Engineer: The target is isoform 2 of nucleoredoxin-like protein 2, from Amniota: MVDVLGGRRLVTREGTVVEAEVALQNKVVALYFAAGRCSPSRDFTPLLCDFYTELVSEARRPAPFEVVFVSADGSAEEMLDFMRELHGSWLALPFHDPYRQ

The starting minibinder is: QFEAVAYFDTAEEAVAEARRLQREYPDYAYMVPRADKNGRYAVMEISDASDSYILLVRDENGNDTIYFYDKDTGETLEFNLN

What is the site like?

Analyst: The target offers a strand running from Val28 to Ala34, flanked by Met1 and Tyr99, and a helical face bearing Asp43, Phe44, Leu48 and Phe51. The structures and binding effects are all computed and would need experimental confirmation.

Engineer: Does Q22E improve predicted binding?

Analyst: No, it is predicted to be far worse. Gln22, in the binder's first helix, lies against target Phe33 and Ala72. Charge may be costly there, but the variant has no reliable placement to inspect. The start remains the baseline.

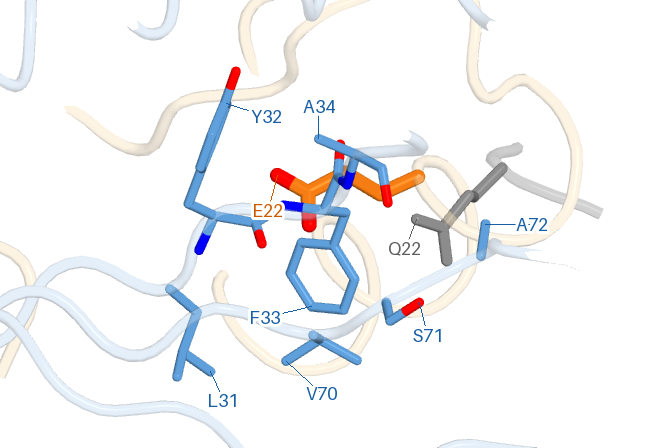
Q22E overlaid on the earlier pose near target Phe33 and Ala72, with the old side chain gray, the new orange and the target blue. Dashes in these pictures mark polar contacts in a single prediction; only those that persist from model to model count as bonds in the text.

Engineer: Would D48K hurt?

Analyst: Yes, predicted binding suffers greatly. Binder Asp48 sits near target Asp43, so reversing its charge looks attractive, yet the complex becomes uncertain. The contacts don't explain this.

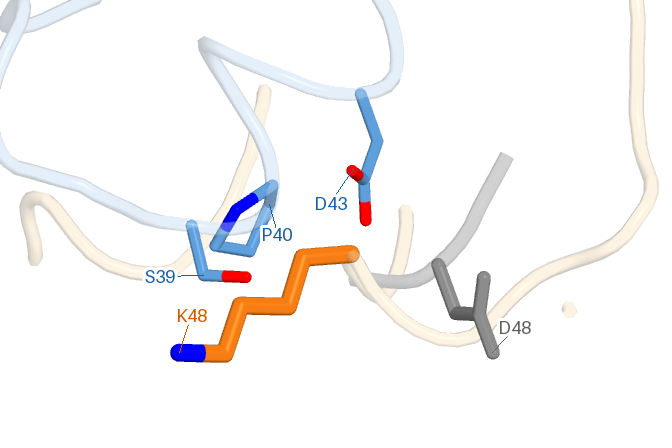
D48K overlaid on the earlier pose near target Ser39, Pro40 and Asp43.

Engineer: Which way does A18M/S47A push binding?

Analyst: Sharply downward in the prediction, with no dependable pose. Binder Ala18 rests against target Phe33, while Ser47 only grazes target Pro40. Methionine may crowd the helix, though neither substitution is isolated.

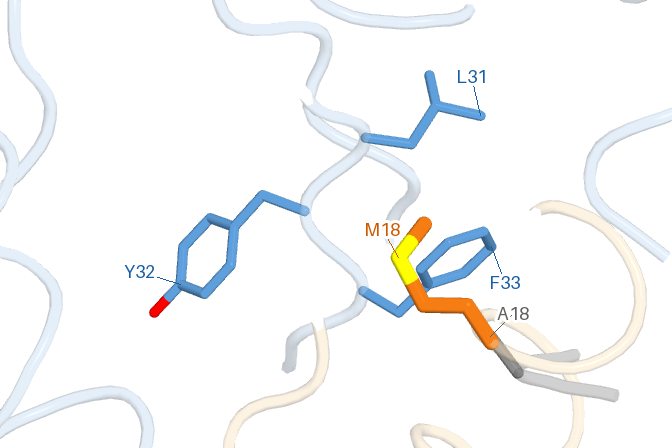
A18M overlaid on the earlier pose near target Leu31, Tyr32 and Phe33.

Engineer: Is V15W/I46W stronger or weaker than the baseline?

Analyst: Much weaker, as modelled. Binder Val15 meets target Tyr99, and Ile46 meets target Phe44. Either tryptophan could be too bulky, but the placement is too uncertain to tell.

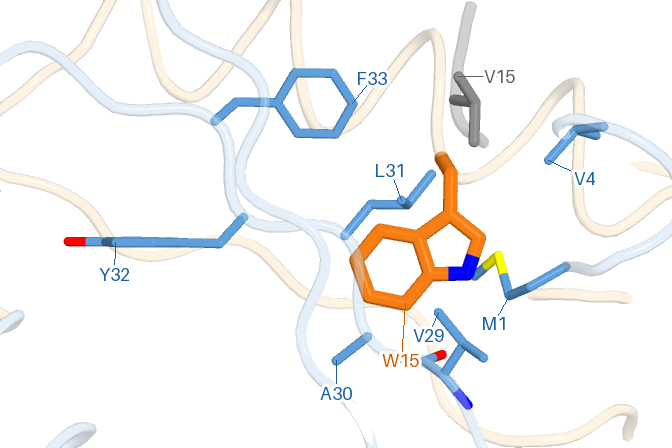
V15W overlaid on the earlier pose near target Met1, Val4 and Phe33.

Engineer: Does A11K/S47Q help?

Analyst: No, computed binding is far worse, without a trustworthy pose. Binder Ala11 skims target Met1 and Val4, and Ser47 skims Pro40. These margins may lack room for longer polar side chains.

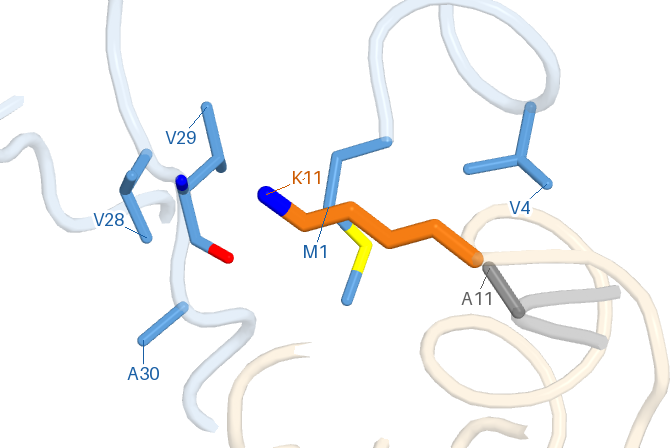
A11K overlaid on the earlier pose near target Met1 and Val4.

Engineer: Would binding suffer with F2A/I46V?

Analyst: Yes, heavily, and the predicted docking becomes unreliable. Binder Phe2 has no consistent target contact but may support the fold, while valine shortens the side chain meeting target Phe44. Either loss could matter.

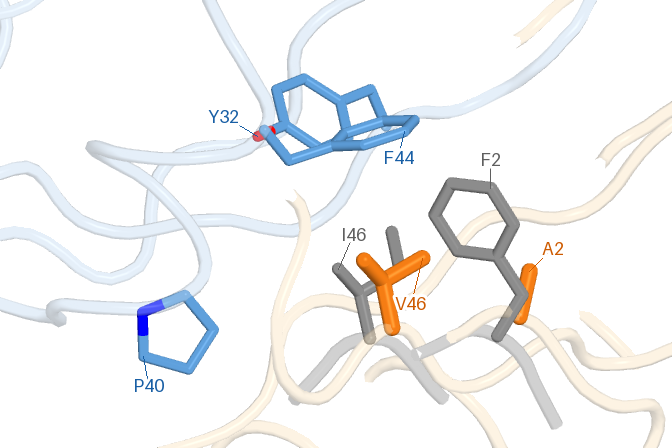
F2A/I46V near target Tyr32, Pro40 and Phe44.

Engineer: Where does R23Y take binding?

Analyst: Downward, by prediction. Arg23, on the binder's first helix, hydrogen-bonds to the backbone of target Gln101. Tyrosine may not reproduce that bond, though its pose is uncertain.

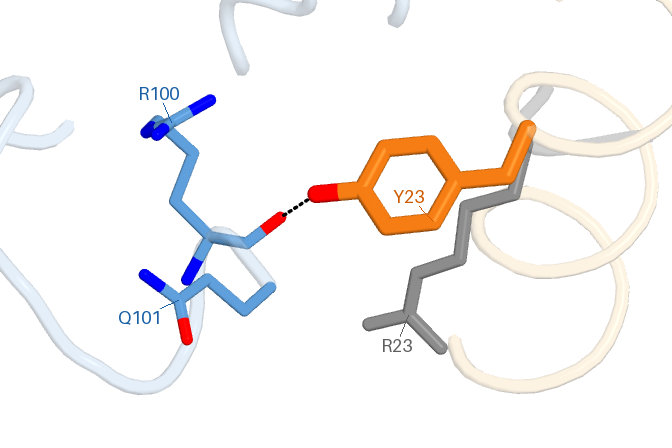
R23Y near target Arg100 and Gln101.

Engineer: Stronger or weaker with A29R/Y30E?

Analyst: Far weaker in the model, with no settled placement. On the binder's second strand, Ala29 touches target Ala34, while Tyr30 contacts target Phe33 and pairs with its backbone. Charges may disturb that pairing.

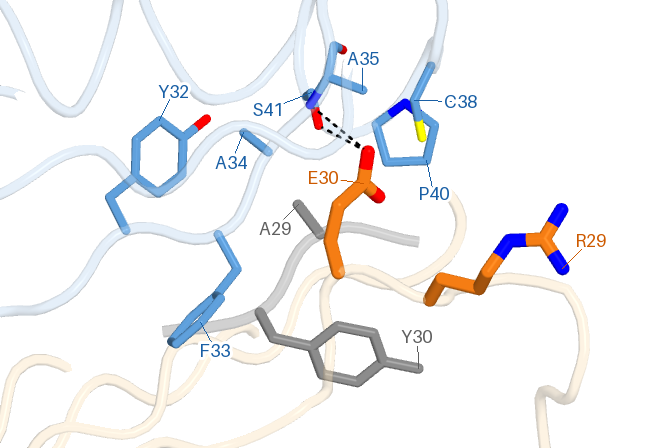
A29R/Y30E near target Phe33, Ala34 and Ala35.

Engineer: Does M31V bind better?

Analyst: No, it is predicted to bind far worse. Binder Met31 reaches among target Ala30, Tyr32, Phe44 and Leu48. Valine is probably too short to fill that hydrophobic space, although it yields no credible pose.

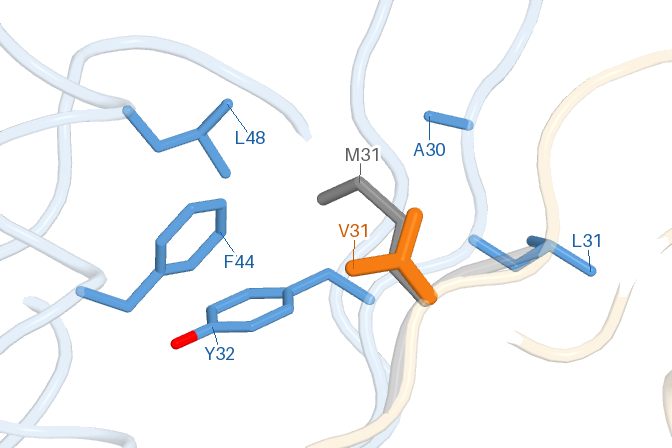
M31V near target Ala30, Tyr32, Phe44 and Leu48.

Engineer: Would Q22E/Y41W cost anything?

Analyst: Yes, predicted binding suffers. Binder Glu22 retains target Phe33 and Ala72, and Trp41 touches target Met1 as tyrosine does. However, binder Ala29, Tyr30 and Val32 lose packing against the target, suggesting a looser fit along the strand.

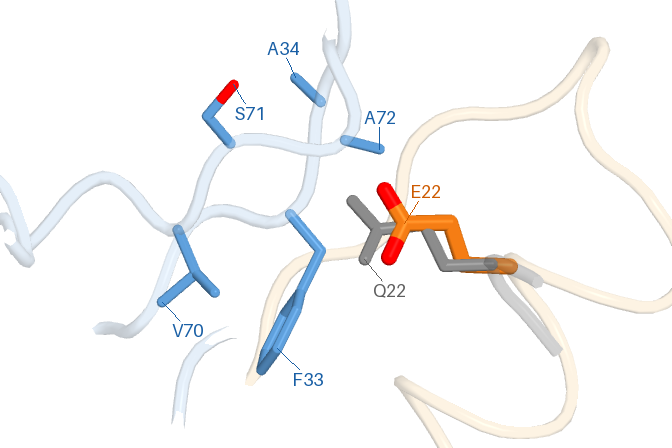
Q22E near target Phe33, Ala34 and Ala72.

Engineer: In which direction does P33F move binding?

Analyst: Strongly upward in the prediction. Binder Pro33 only brushes target Met1, Val29 and Ala30, whereas phenylalanine settles against Ala30. Replacing proline also restores a backbone NH and may regularize the strand. Binder Ala11 gains target Val4, Arg19 trades target Phe33 for Gln101, and Arg34 loses target Val28. This design becomes the baseline.

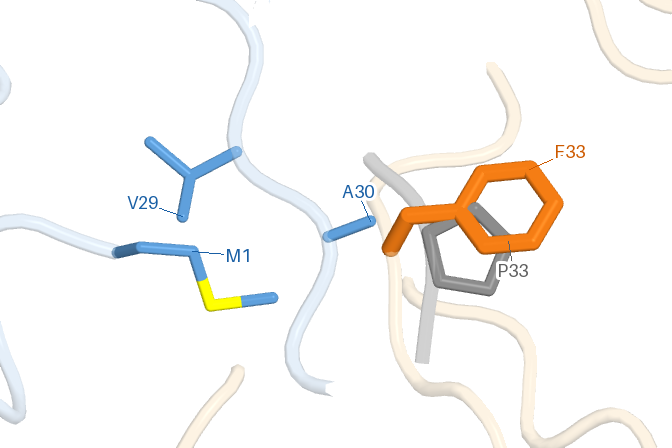
P33F near target Met1, Val29 and Ala30.

Engineer: Is D48N/A49H stronger or weaker than that?

Analyst: Neither, predicted binding is about equivalent. Binder Asn48 removes the like-charge pairing and hydrogen-bonds to target Ser39 and Asp43. In the adjoining loop, His49 loses alanine's contacts with Asp43 and Phe44. The effects may cancel, and the baseline stays.

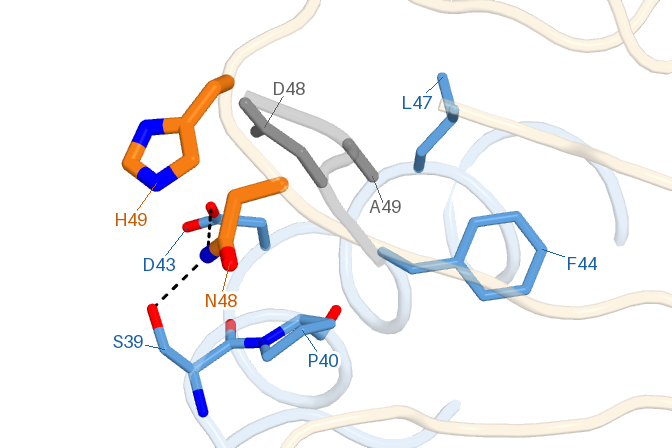
D48N/A49H near target Ser39, Pro40, Asp43 and Phe44.

Engineer: Does I54L improve binding?

Analyst: No, it stays about level in the model. On the binder's fourth strand, leucine keeps target Phe44, Leu48 and Phe51 but loses Leu47. This patch appears to accept either aliphatic shape.

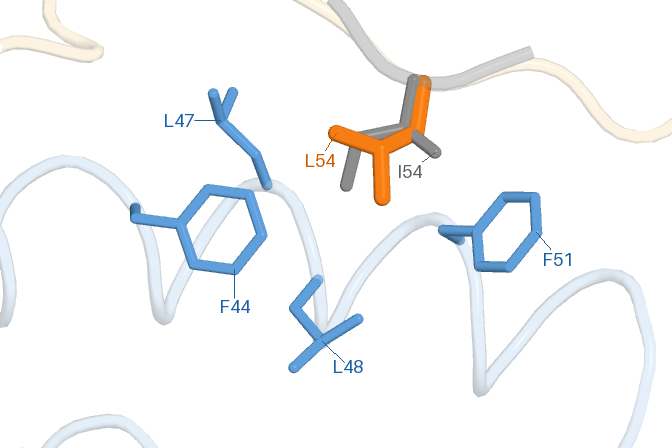
I54L near target Phe44, Leu47, Leu48 and Phe51.

Engineer: Would R19Y/D27I weaken it?

Analyst: No, predicted binding holds steady. Binder Tyr19 keeps arginine's hydrogen bond to the target Tyr99 backbone, adds one to Arg100, and reaches Phe33 and Val70. Binder loop position 27 stays peripheral. Binder Gln22 loses target Phe33, perhaps offsetting the gains.

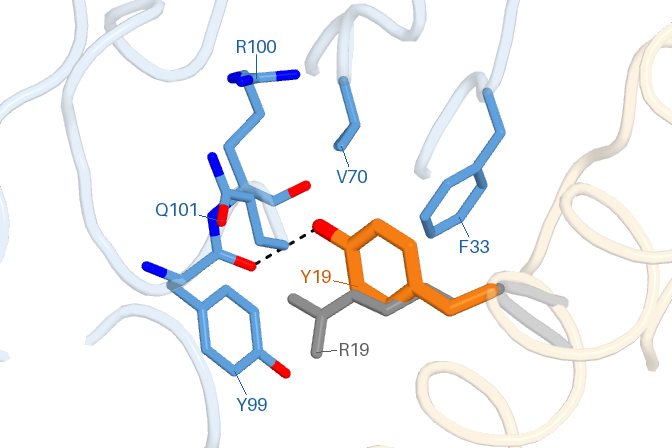
R19Y near target Phe33, Val70, Tyr99 and Arg100.

Engineer: Which way does E12K push it?

Analyst: Essentially nowhere, as computed. Either side chain at binder position 12 only grazes target Val4, so charge seems unimportant there.

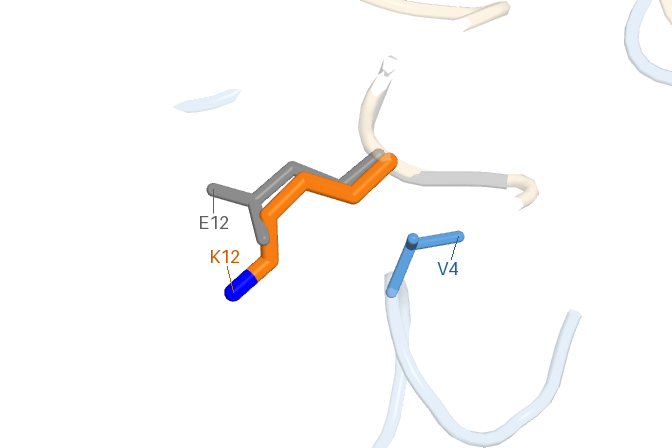
E12K near target Val4.

Engineer: Is R19I/F68W a stronger binder or a weaker one?

Analyst: The prediction is a weaker one. Binder Ile19 touches target Phe33 but gives up Gln101 and Tyr99, including the backbone hydrogen bond. Binder Trp68 meets target Phe44 as phenylalanine does. The missing bond is a plausible cause, but it isn't isolated.

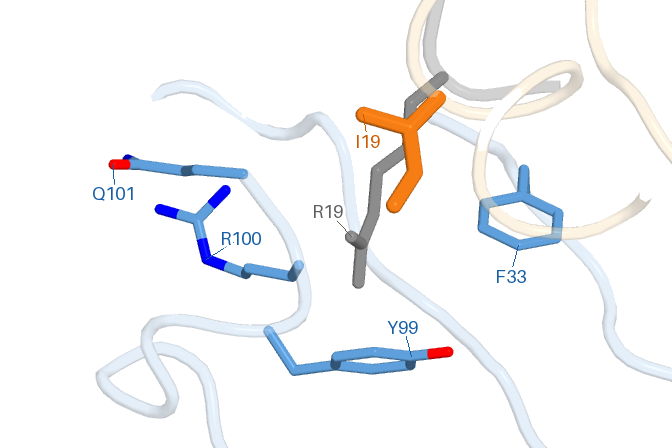
R19I near target Phe33, Tyr99 and Gln101.

Engineer: Does Q22E/Y28K bind better?

Analyst: Yes, predicted binding goes up. Binder Glu22 keeps target Ala72 but loses glutamine's packing and hydrogen bond with target Phe33. Binder Lys28, like tyrosine, only skims target Cys38 and Pro40. These contacts don't explain the gain. Q22E alone is unfavorable in the starting design, so Lys28 or the P33F background may matter. Both substitutions join the baseline.

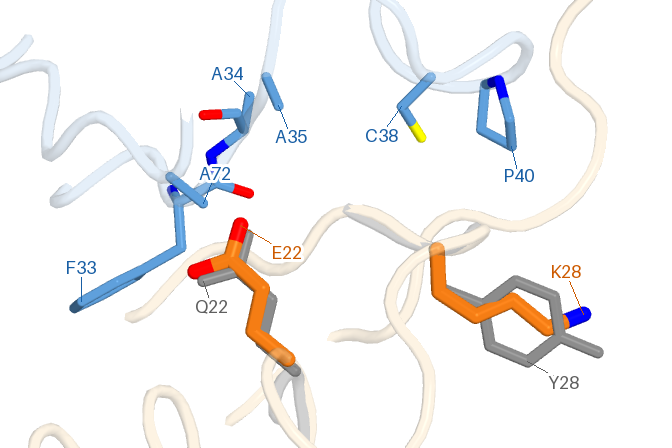
Q22E/Y28K near target Phe33, Cys38, Pro40 and Ala72.

Engineer: Would binding suffer with R19Y/M31W?

Analyst: Yes, it is expected to. Binder Tyr19 again bonds to the target Tyr99 and Arg100 backbones. Trp31 keeps methionine's partners and adds target Phe65 and Val67. However, binder Ala11, Val15 and Phe33 lose target Val4, Phe33 and Ala30, respectively. Tryptophan may wedge the surfaces apart, though it isn't tried alone.

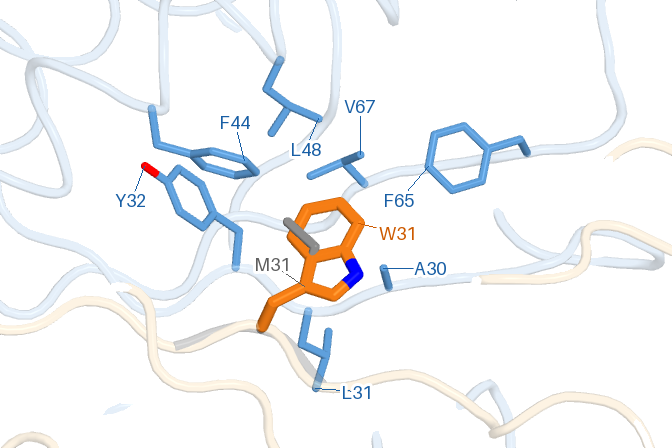
M31W near target Tyr32, Phe44, Leu48, Phe65 and Val67.

Engineer: Which design is best overall?

Analyst: P33F/Q22E/Y28K, predicted to bind far better than the start, with a confidently modelled interface: QFEAVAYFDTAEEAVAEARRLEREYPDKAYMVFRADKNGRYAVMEISDASDSYILLVRDENGNDTIYFYDKDTGETLEFNLN

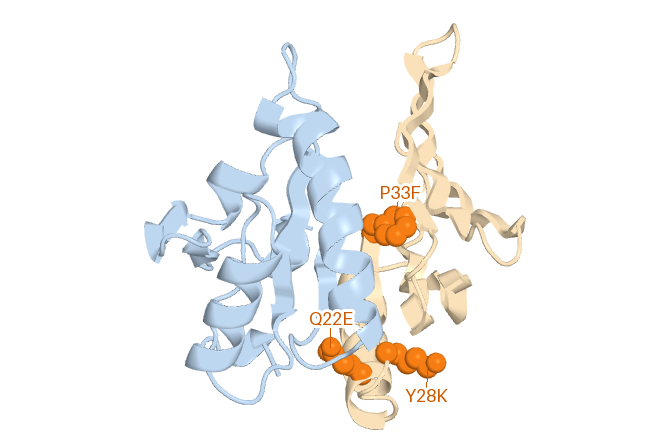
The final complex, with the target pale blue, the binder pale orange and the changed side chains as orange spheres.

Engineer: What does this target want from a binder?

Analyst: The predictions favor strand pairing, with binder Tyr30 and Val32 bonded to the backbones of target Phe33 and Leu31. Beside them, they favor phenylalanine over proline at binder position 33, and flexible, hydrophobic methionine at 31. Binder Ile46, Phe68 and an aliphatic residue at 54 cover target Phe44, while Leu56 and Ile66 cover Phe51.

On the binder's helix, they favor compact residues at 11, 15 and 18, a side chain at 19 that can hydrogen-bond to the target Tyr99 backbone, and arginine over tyrosine at 23. Glu22 with Lys28 is supported only as a pair, alongside P33F.

The models argue against valine at binder position 31, lysine at 48, and charging 29 and 30 together. Extra bulk also deserves caution where it adds local contacts at the expense of the surrounding fit.